# Editing a nanobody against ribonuclease P protein

The target is the ribonuclease P protein component of Neisseria meningitidis serogroup A / serotype 4A.

Target sequence: MDYRFGRQYRLLKTDDFSSVFAFRNRRSRDLLQVSRSNGNGLDHPRIGLVVGKKTAKRANERNYMKRVIRDWFRLNKNRLPPQDFVVRVRRKFDRATAKQARAELAQLMFGNPATGCRKQA

Starting nanobody, numbered sequentially along the chain: DVQLQESGGGLVQAGGSLRLSCAASGSVSSFNVMGWWRQAPGKEREFVARINKGGNTELADSVKGRFTISIDSAENTLALQMNRLKPEDTAVYYCFASDSRLYWGQGTQVTVSS

All structures and changes in binding described here are computed predictions, and none has been checked by measurement.

## V to L at position 33

Changing V to L at position 33, in CDR1, gives a poorer predicted binder than the starting design, which remains the template for further edits. V33 rests against the target's D43. Leucine is similarly hydrophobic but reaches farther. The variant cannot be placed on the target with confidence, so the contacts offer no explanation.

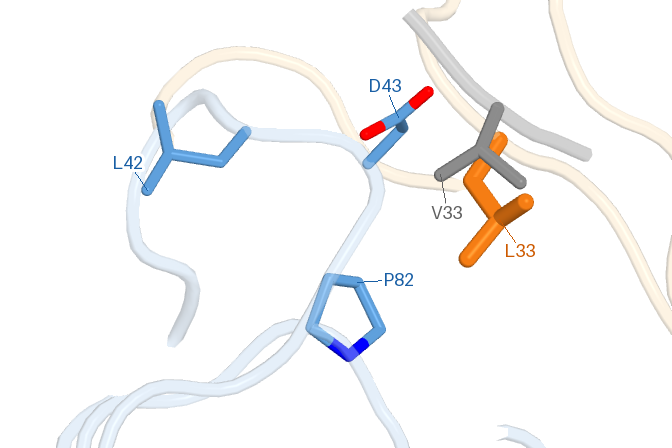
V to L at position 33 near target L42, D43 and P82, with the old side chain in gray, the new one in orange and target residues in blue. Only one of the repeated predictions is pictured each time, with dashes for its possible hydrogen bonds; the description keeps to bonds found in a majority of the models.

## D to N at position 99 and L to K at position 102

With two CDR3 edits, D to N at position 99 and L to K at position 102, predicted affinity is much lower. In the template, D99 makes a backbone-to-backbone hydrogen bond with target G41, and L102 lies against target P82 and Q83. The variant has no reliable pose. A charged lysine may sit badly beside the proline, though either edit could be responsible.

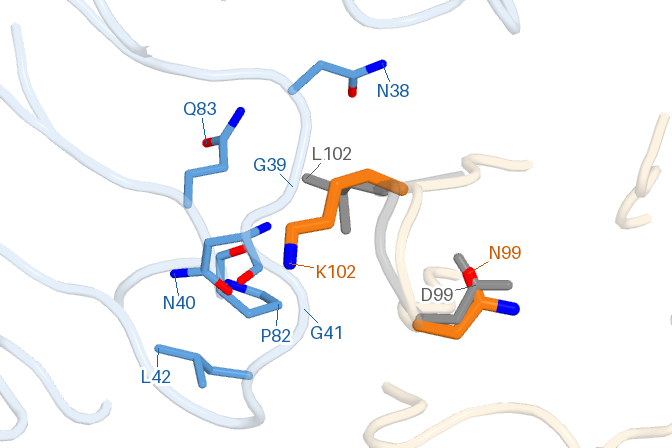
The edits at 99 and 102, overlaid on the template's pose near target G41, P82 and Q83.

## N to M at position 32 and L to N at position 102

The variant with N to M at position 32, in CDR1, and L to N at position 102 comes out ahead in the prediction and becomes the template. N32 hydrogen-bonds to the backbone of target G41, whereas M32 only grazes that loop. N102 trades leucine's packing for polar contacts: it lies against target N38, bonds to it through its own backbone, and uses its amide to bond to the backbone of target P82.

Elsewhere, the binder's F96 gains contact with P81, its W37 leaves L80, and its D99 loses the bond to G41. Bridging two target loops through N102 plausibly explains the gain, but neither edit is tested alone.

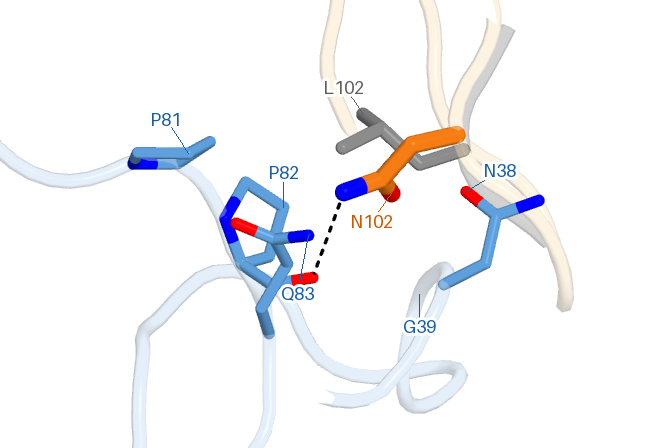
L to N at position 102, with target N38, G39, P81, P82 and Q83.

## R to D at position 101 and Y to F at position 103

Predicted affinity is far lower after changing R to D at position 101 and Y to F at position 103. In the template's CDR3, R101 just brushes target N38 and G39, and Y103 has no lasting contact. Reversing a charge and removing a hydroxyl leaves no dependable pose, a loss these sparse contacts do not explain.

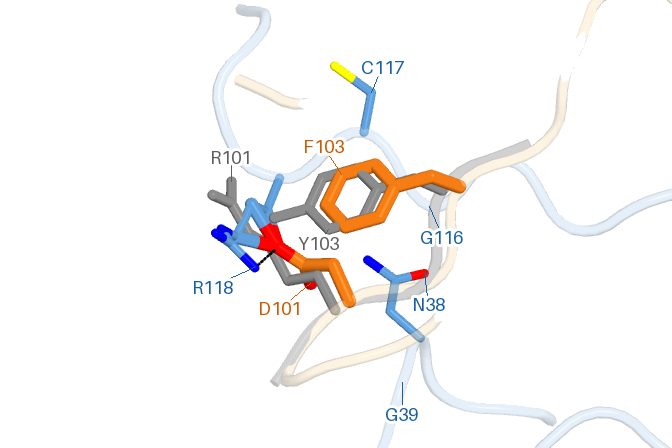
The edits at 101 and 103, with target N38, G39 and G116 to R118.

## D to N at position 99 and N to G at position 102

Pairing D to N at position 99 with N to G at position 102 makes a much poorer predicted binder, with no convincing placement. D99 hardly reaches target G41 here, while N102 links target N38 and P82. Glycine removes the bonding amide and makes the backbone more flexible, which is a likely, though not isolated, cause.

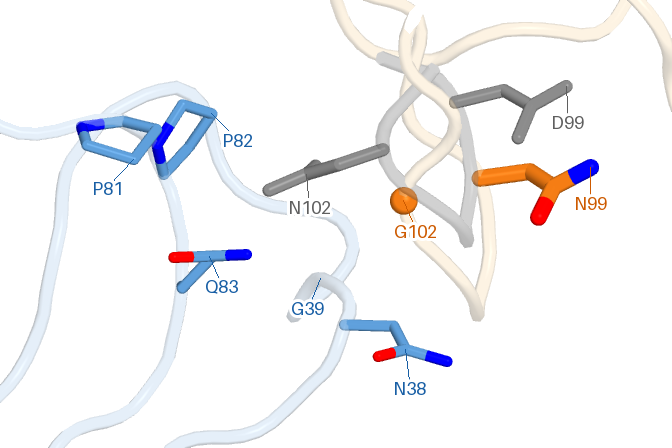
The edits at 99 and 102, with target N38, G39, P81, P82 and Q83.

## N to D at position 52 and N to L at position 102

N to D at position 52, in CDR2, together with N to L at position 102, comes out far behind in the prediction. N52 sits at the edge of target D43, so aspartate could bring like charges together. Leucine cannot replace the side-chain bond from N102 to the target's P82 backbone. Both may matter, and the pose is too uncertain to separate them.

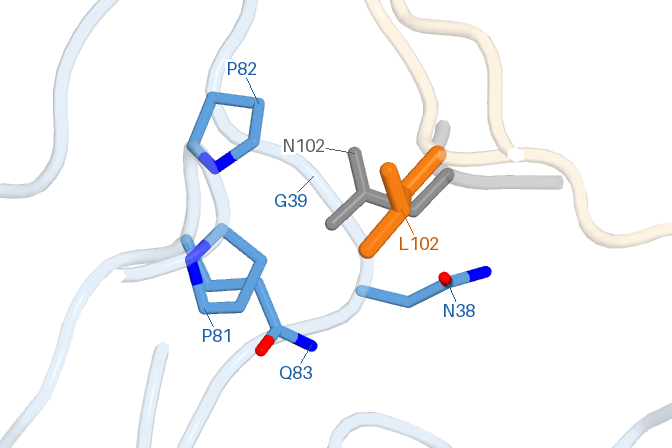
N to L at position 102, near target N38, P82 and Q83.

## S to F at position 98

The single CDR3 edit S to F at position 98 leaves predicted affinity much lower. S98 makes only glancing contact with target P82. An aromatic ring can stack well on proline, but this variant finds no trustworthy pose. Perhaps there is no room for a ring, or the loop needs serine to keep its shape.

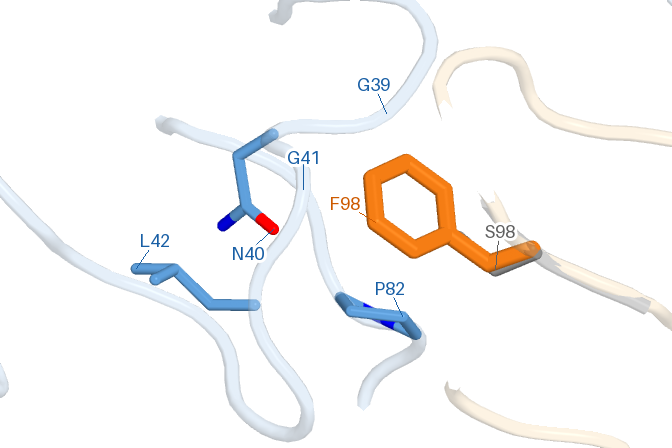
S to F at position 98, overlaid on the template's pose near target G39 to L42 and P82.

## R to T at position 50

Changing R to T at position 50, in CDR2, yields a far poorer predicted binder. R50 lies along target N78 and hydrogen-bonds to its backbone. N78 is at the end of a helix, where exposed carbonyls favor a positively charged donor. Threonine is neutral and probably too short to reach, and no clear pose emerges.

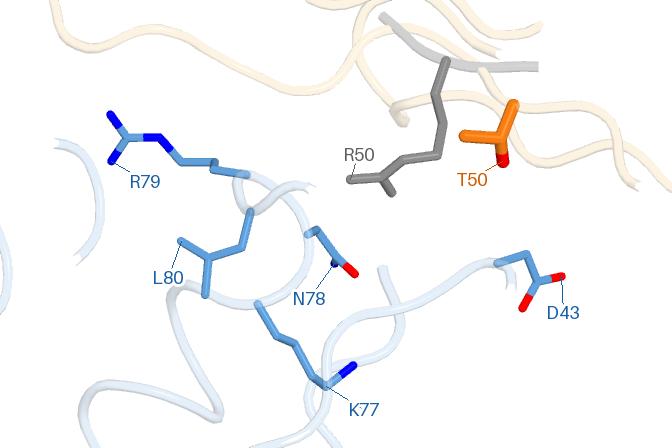
R to T at position 50, with target D43 and K77 to L80.

## E to I at position 58

Predicted affinity is higher with E to I at position 58, in CDR2, and this variant becomes the template. E58 both hydrogen-bonds to and presses against target N78, while I58 keeps only the packing. The binder's V33 also gains contact with P82, and its D99 recovers the backbone bond to G41. The lost bond is evidently dispensable, perhaps because removing a charge from the interface lets the binder settle better.

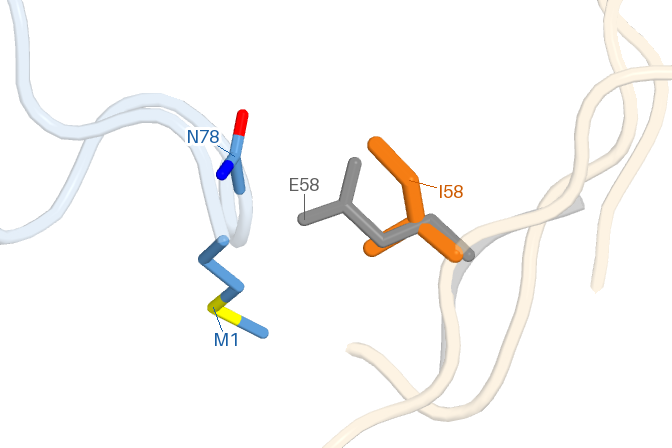
E to I at position 58, beside target M1 and N78.

## D to N at position 99 and S to R at position 100

The variant with D to N at position 99 and S to R at position 100 comes out level in the prediction, and the template stays. N99 keeps the bond to target G41, which uses only backbone atoms. R100, like serine, merely skims target N38 to G41. This tolerance suggests that position 102 was the main problem in the earlier variants carrying N99.

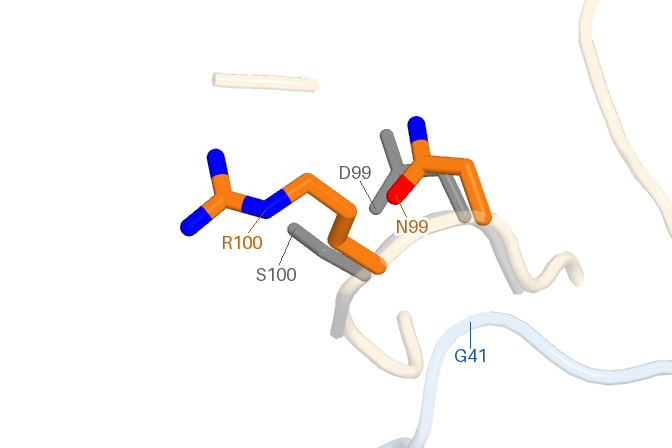
The edits at 99 and 100, beside target G41.

## N to W at position 52 and I to Q at position 58

Combining N to W at position 52 with I to Q at position 58 gives a much poorer predicted binder. In this template, N52 hydrogen-bonds to target D43 and I58 rests on target N78. Tryptophan may be too bulky to take over that bond, and glutamine swaps a hydrophobic surface for a polar one. With no reliable pose, the blame cannot be divided.

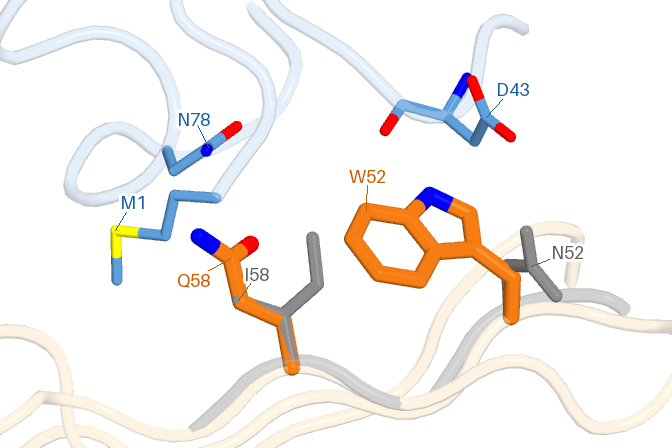
The edits at 52 and 58, overlaid on the template's pose with target M1, D43 and N78.

## R to W at position 50 and F to E at position 96

R to W at position 50 with F to E at position 96 comes out far behind in the prediction and cannot be placed with any certainty. R50 now bonds to the backbones of target N78 and L80, and F96, in CDR3, covers target P81 and P82. Replacing a flexible, charged donor with a rigid ring could be costly, as could putting a carboxylate against nonpolar prolines.

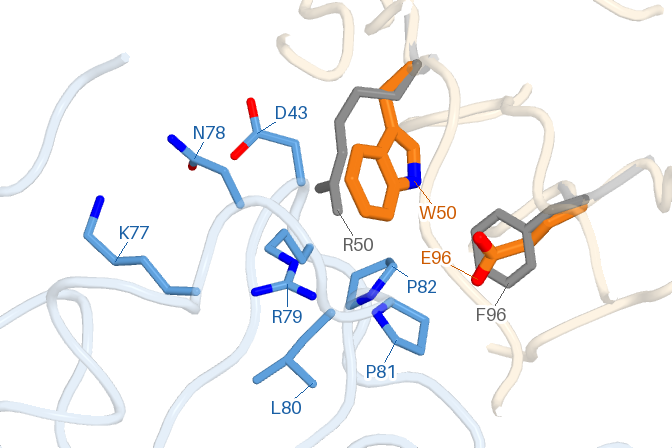
The edits at 50 and 96, overlaid on the template's pose near target D43 and K77 to P82.

## V to L at position 33 on the current template

This time, V to L at position 33 leaves predicted affinity about the same, and it is not kept. L33 touches target D43 and P82 just as V33 does. The binder's N52 adds packing on D43, while its R50 loses the bond to L80 and its N102 leaves G39. The contrast with the first variant shows that an edit's effect can depend on the surrounding sequence.

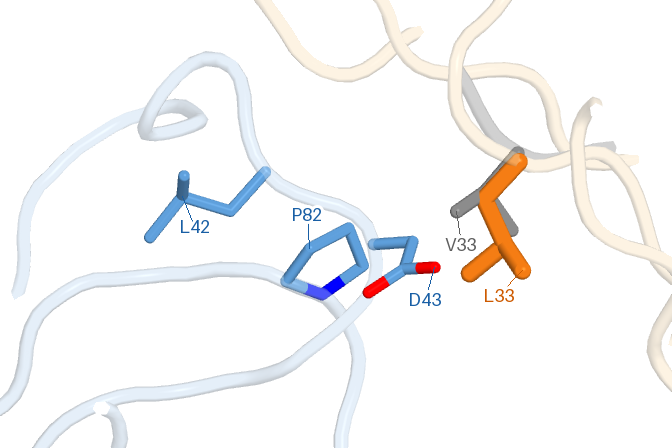
V to L at position 33, with target L42, D43 and P82.

## D to H at position 99 and N to L at position 102

Predicted affinity is much lower with D to H at position 99 and N to L at position 102. H99 preserves the backbone bond to target G41. L102 returns to packing on target P82 and Q83, giving up the bonds to N38 and P82. The binder's W37 regains L80, but its R50 loses that residue's backbone and its F96 loses P81. Position 102 is the likelier cause, although histidine is not tested alone.

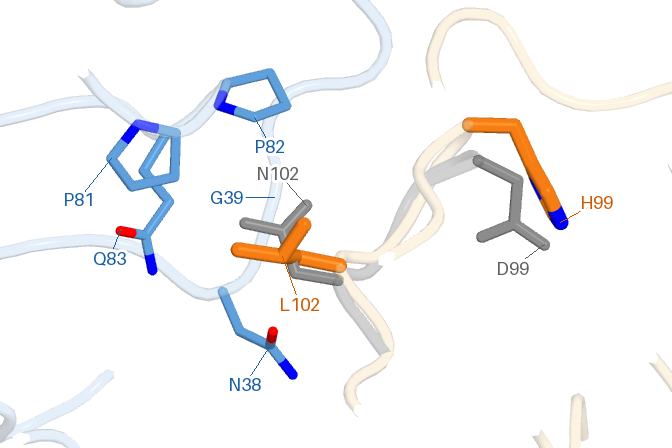
The edits at 99 and 102, with target N38, G39, P81, P82 and Q83.

## I to T at position 58 and Y to G at position 103

Changing I to T at position 58 and Y to G at position 103 gives a comparable predicted binder, so the template stays. T58 loses isoleucine's contact with target N78, and G103 brushes target N38, where tyrosine had no steady partner.

The pose shifts. The binder's D99 loses its bond to G41, and its N102 loses the bond to N38 and contact with G39. In exchange, framework W37 meets L80, framework R45 forms a backbone bond with F110, and F96 reaches G39. These changes appear to balance.

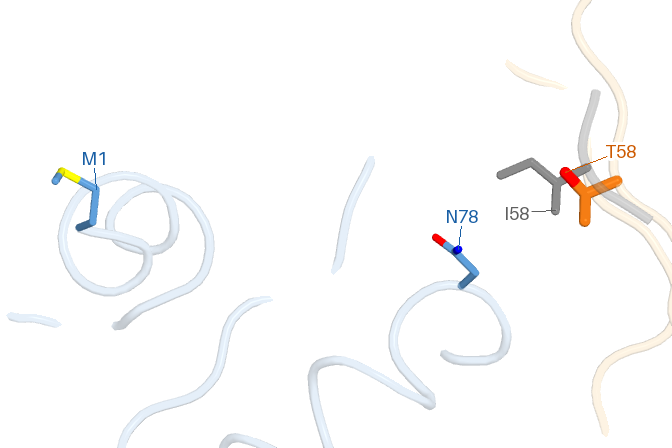
I to T at position 58, beside target M1 and N78.

## V to H at position 33 and R to L at position 101

The variant with V to H at position 33 and R to L at position 101 is a far poorer predicted binder and lacks a credible pose. V33 fits against target D43 and P82, where a polar ring may be awkward. R101 only grazes target N38 and G39, yet both variants that replace it fare badly, each alongside another edit.

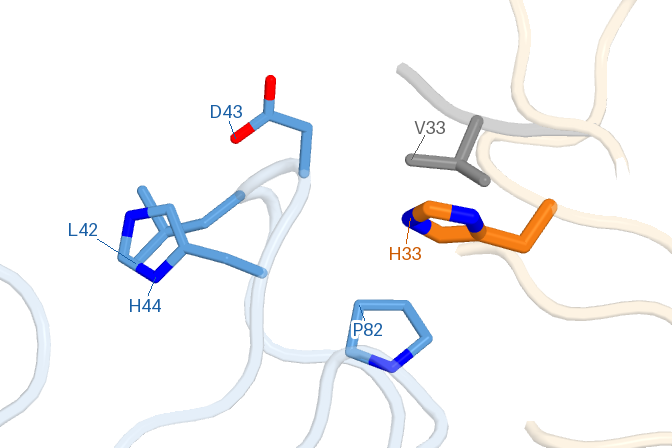
V to H at position 33, with target L42, D43, H44 and P82.

## V to L at position 33 and R to K at position 50

V to L at position 33 with R to K at position 50 comes out ahead in the prediction, and both edits are kept. L33 retains the contacts with target D43 and P82, and the binder's N52 again adds packing on D43. K50 keeps the bond to the target's N78 backbone but not to L80. Since L33 alone changes little on this template, lysine probably supplies the gain, by itself or together with leucine. Its slimmer charged tip may fit better, though the contacts do not show why.

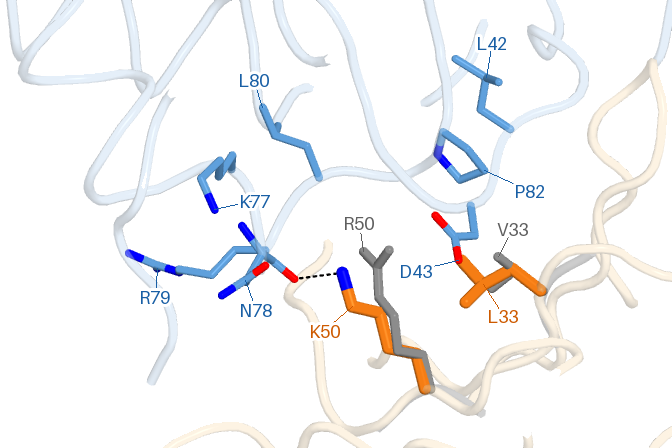
The edits at 33 and 50, with target L42, D43, K77 to L80 and P82.

## The resulting design

That last variant is the best overall, with a confidently modelled interface and a much higher predicted affinity than the start. It carries M32, L33, K50, I58 and N102.

Final sequence: DVQLQESGGGLVQAGGSLRLSCAASGSVSSFMLMGWWRQAPGKEREFVAKINKGGNTILADSVKGRFTISIDSAENTLALQMNRLKPEDTAVYYCFASDSRNYWGQGTQVTVSS

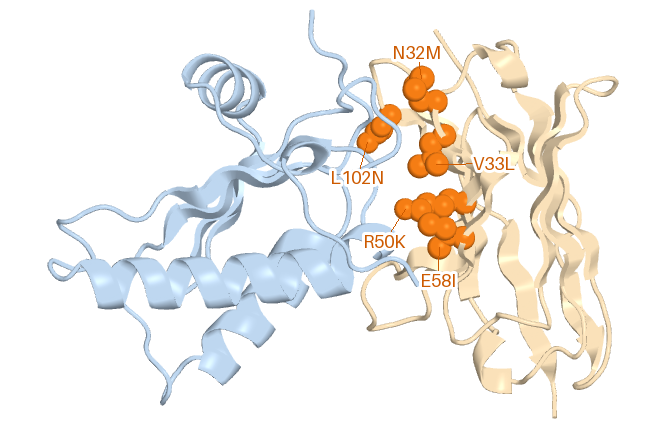
The final complex, with the target in pale blue, the binder in pale orange and side chains that differ from the start as orange spheres.

## What this target wants from a binder

The predictions favor nonpolar cover for the target's P81 and P82, supplied by binder W37, F96 and a valine or leucine at 33. Framework residues extend the interface: F47 meets target R79, E44 meets F110, and R45 and W104 meet P113.

Around the prolines, they favor hydrogen bonds, mostly to the target's backbone. Binder position 50 suits a long, positive donor for N78, with lysine preferred alongside L33. Asparagine at 102 bridges target N38 and P82, and asparagine at 52 pairs with target D43. Position 99 reaches target G41 through its backbone and accepts aspartate or asparagine. At 58, isoleucine is favored over glutamate, although it has no clear contact in the final model.

The clearest things to avoid are a large ring at 98 and a short, neutral residue at 50. Paired edits also argue, less firmly, against replacing N102, N52 or R101, and against an acid at 96, tryptophan at 50 or histidine at 33.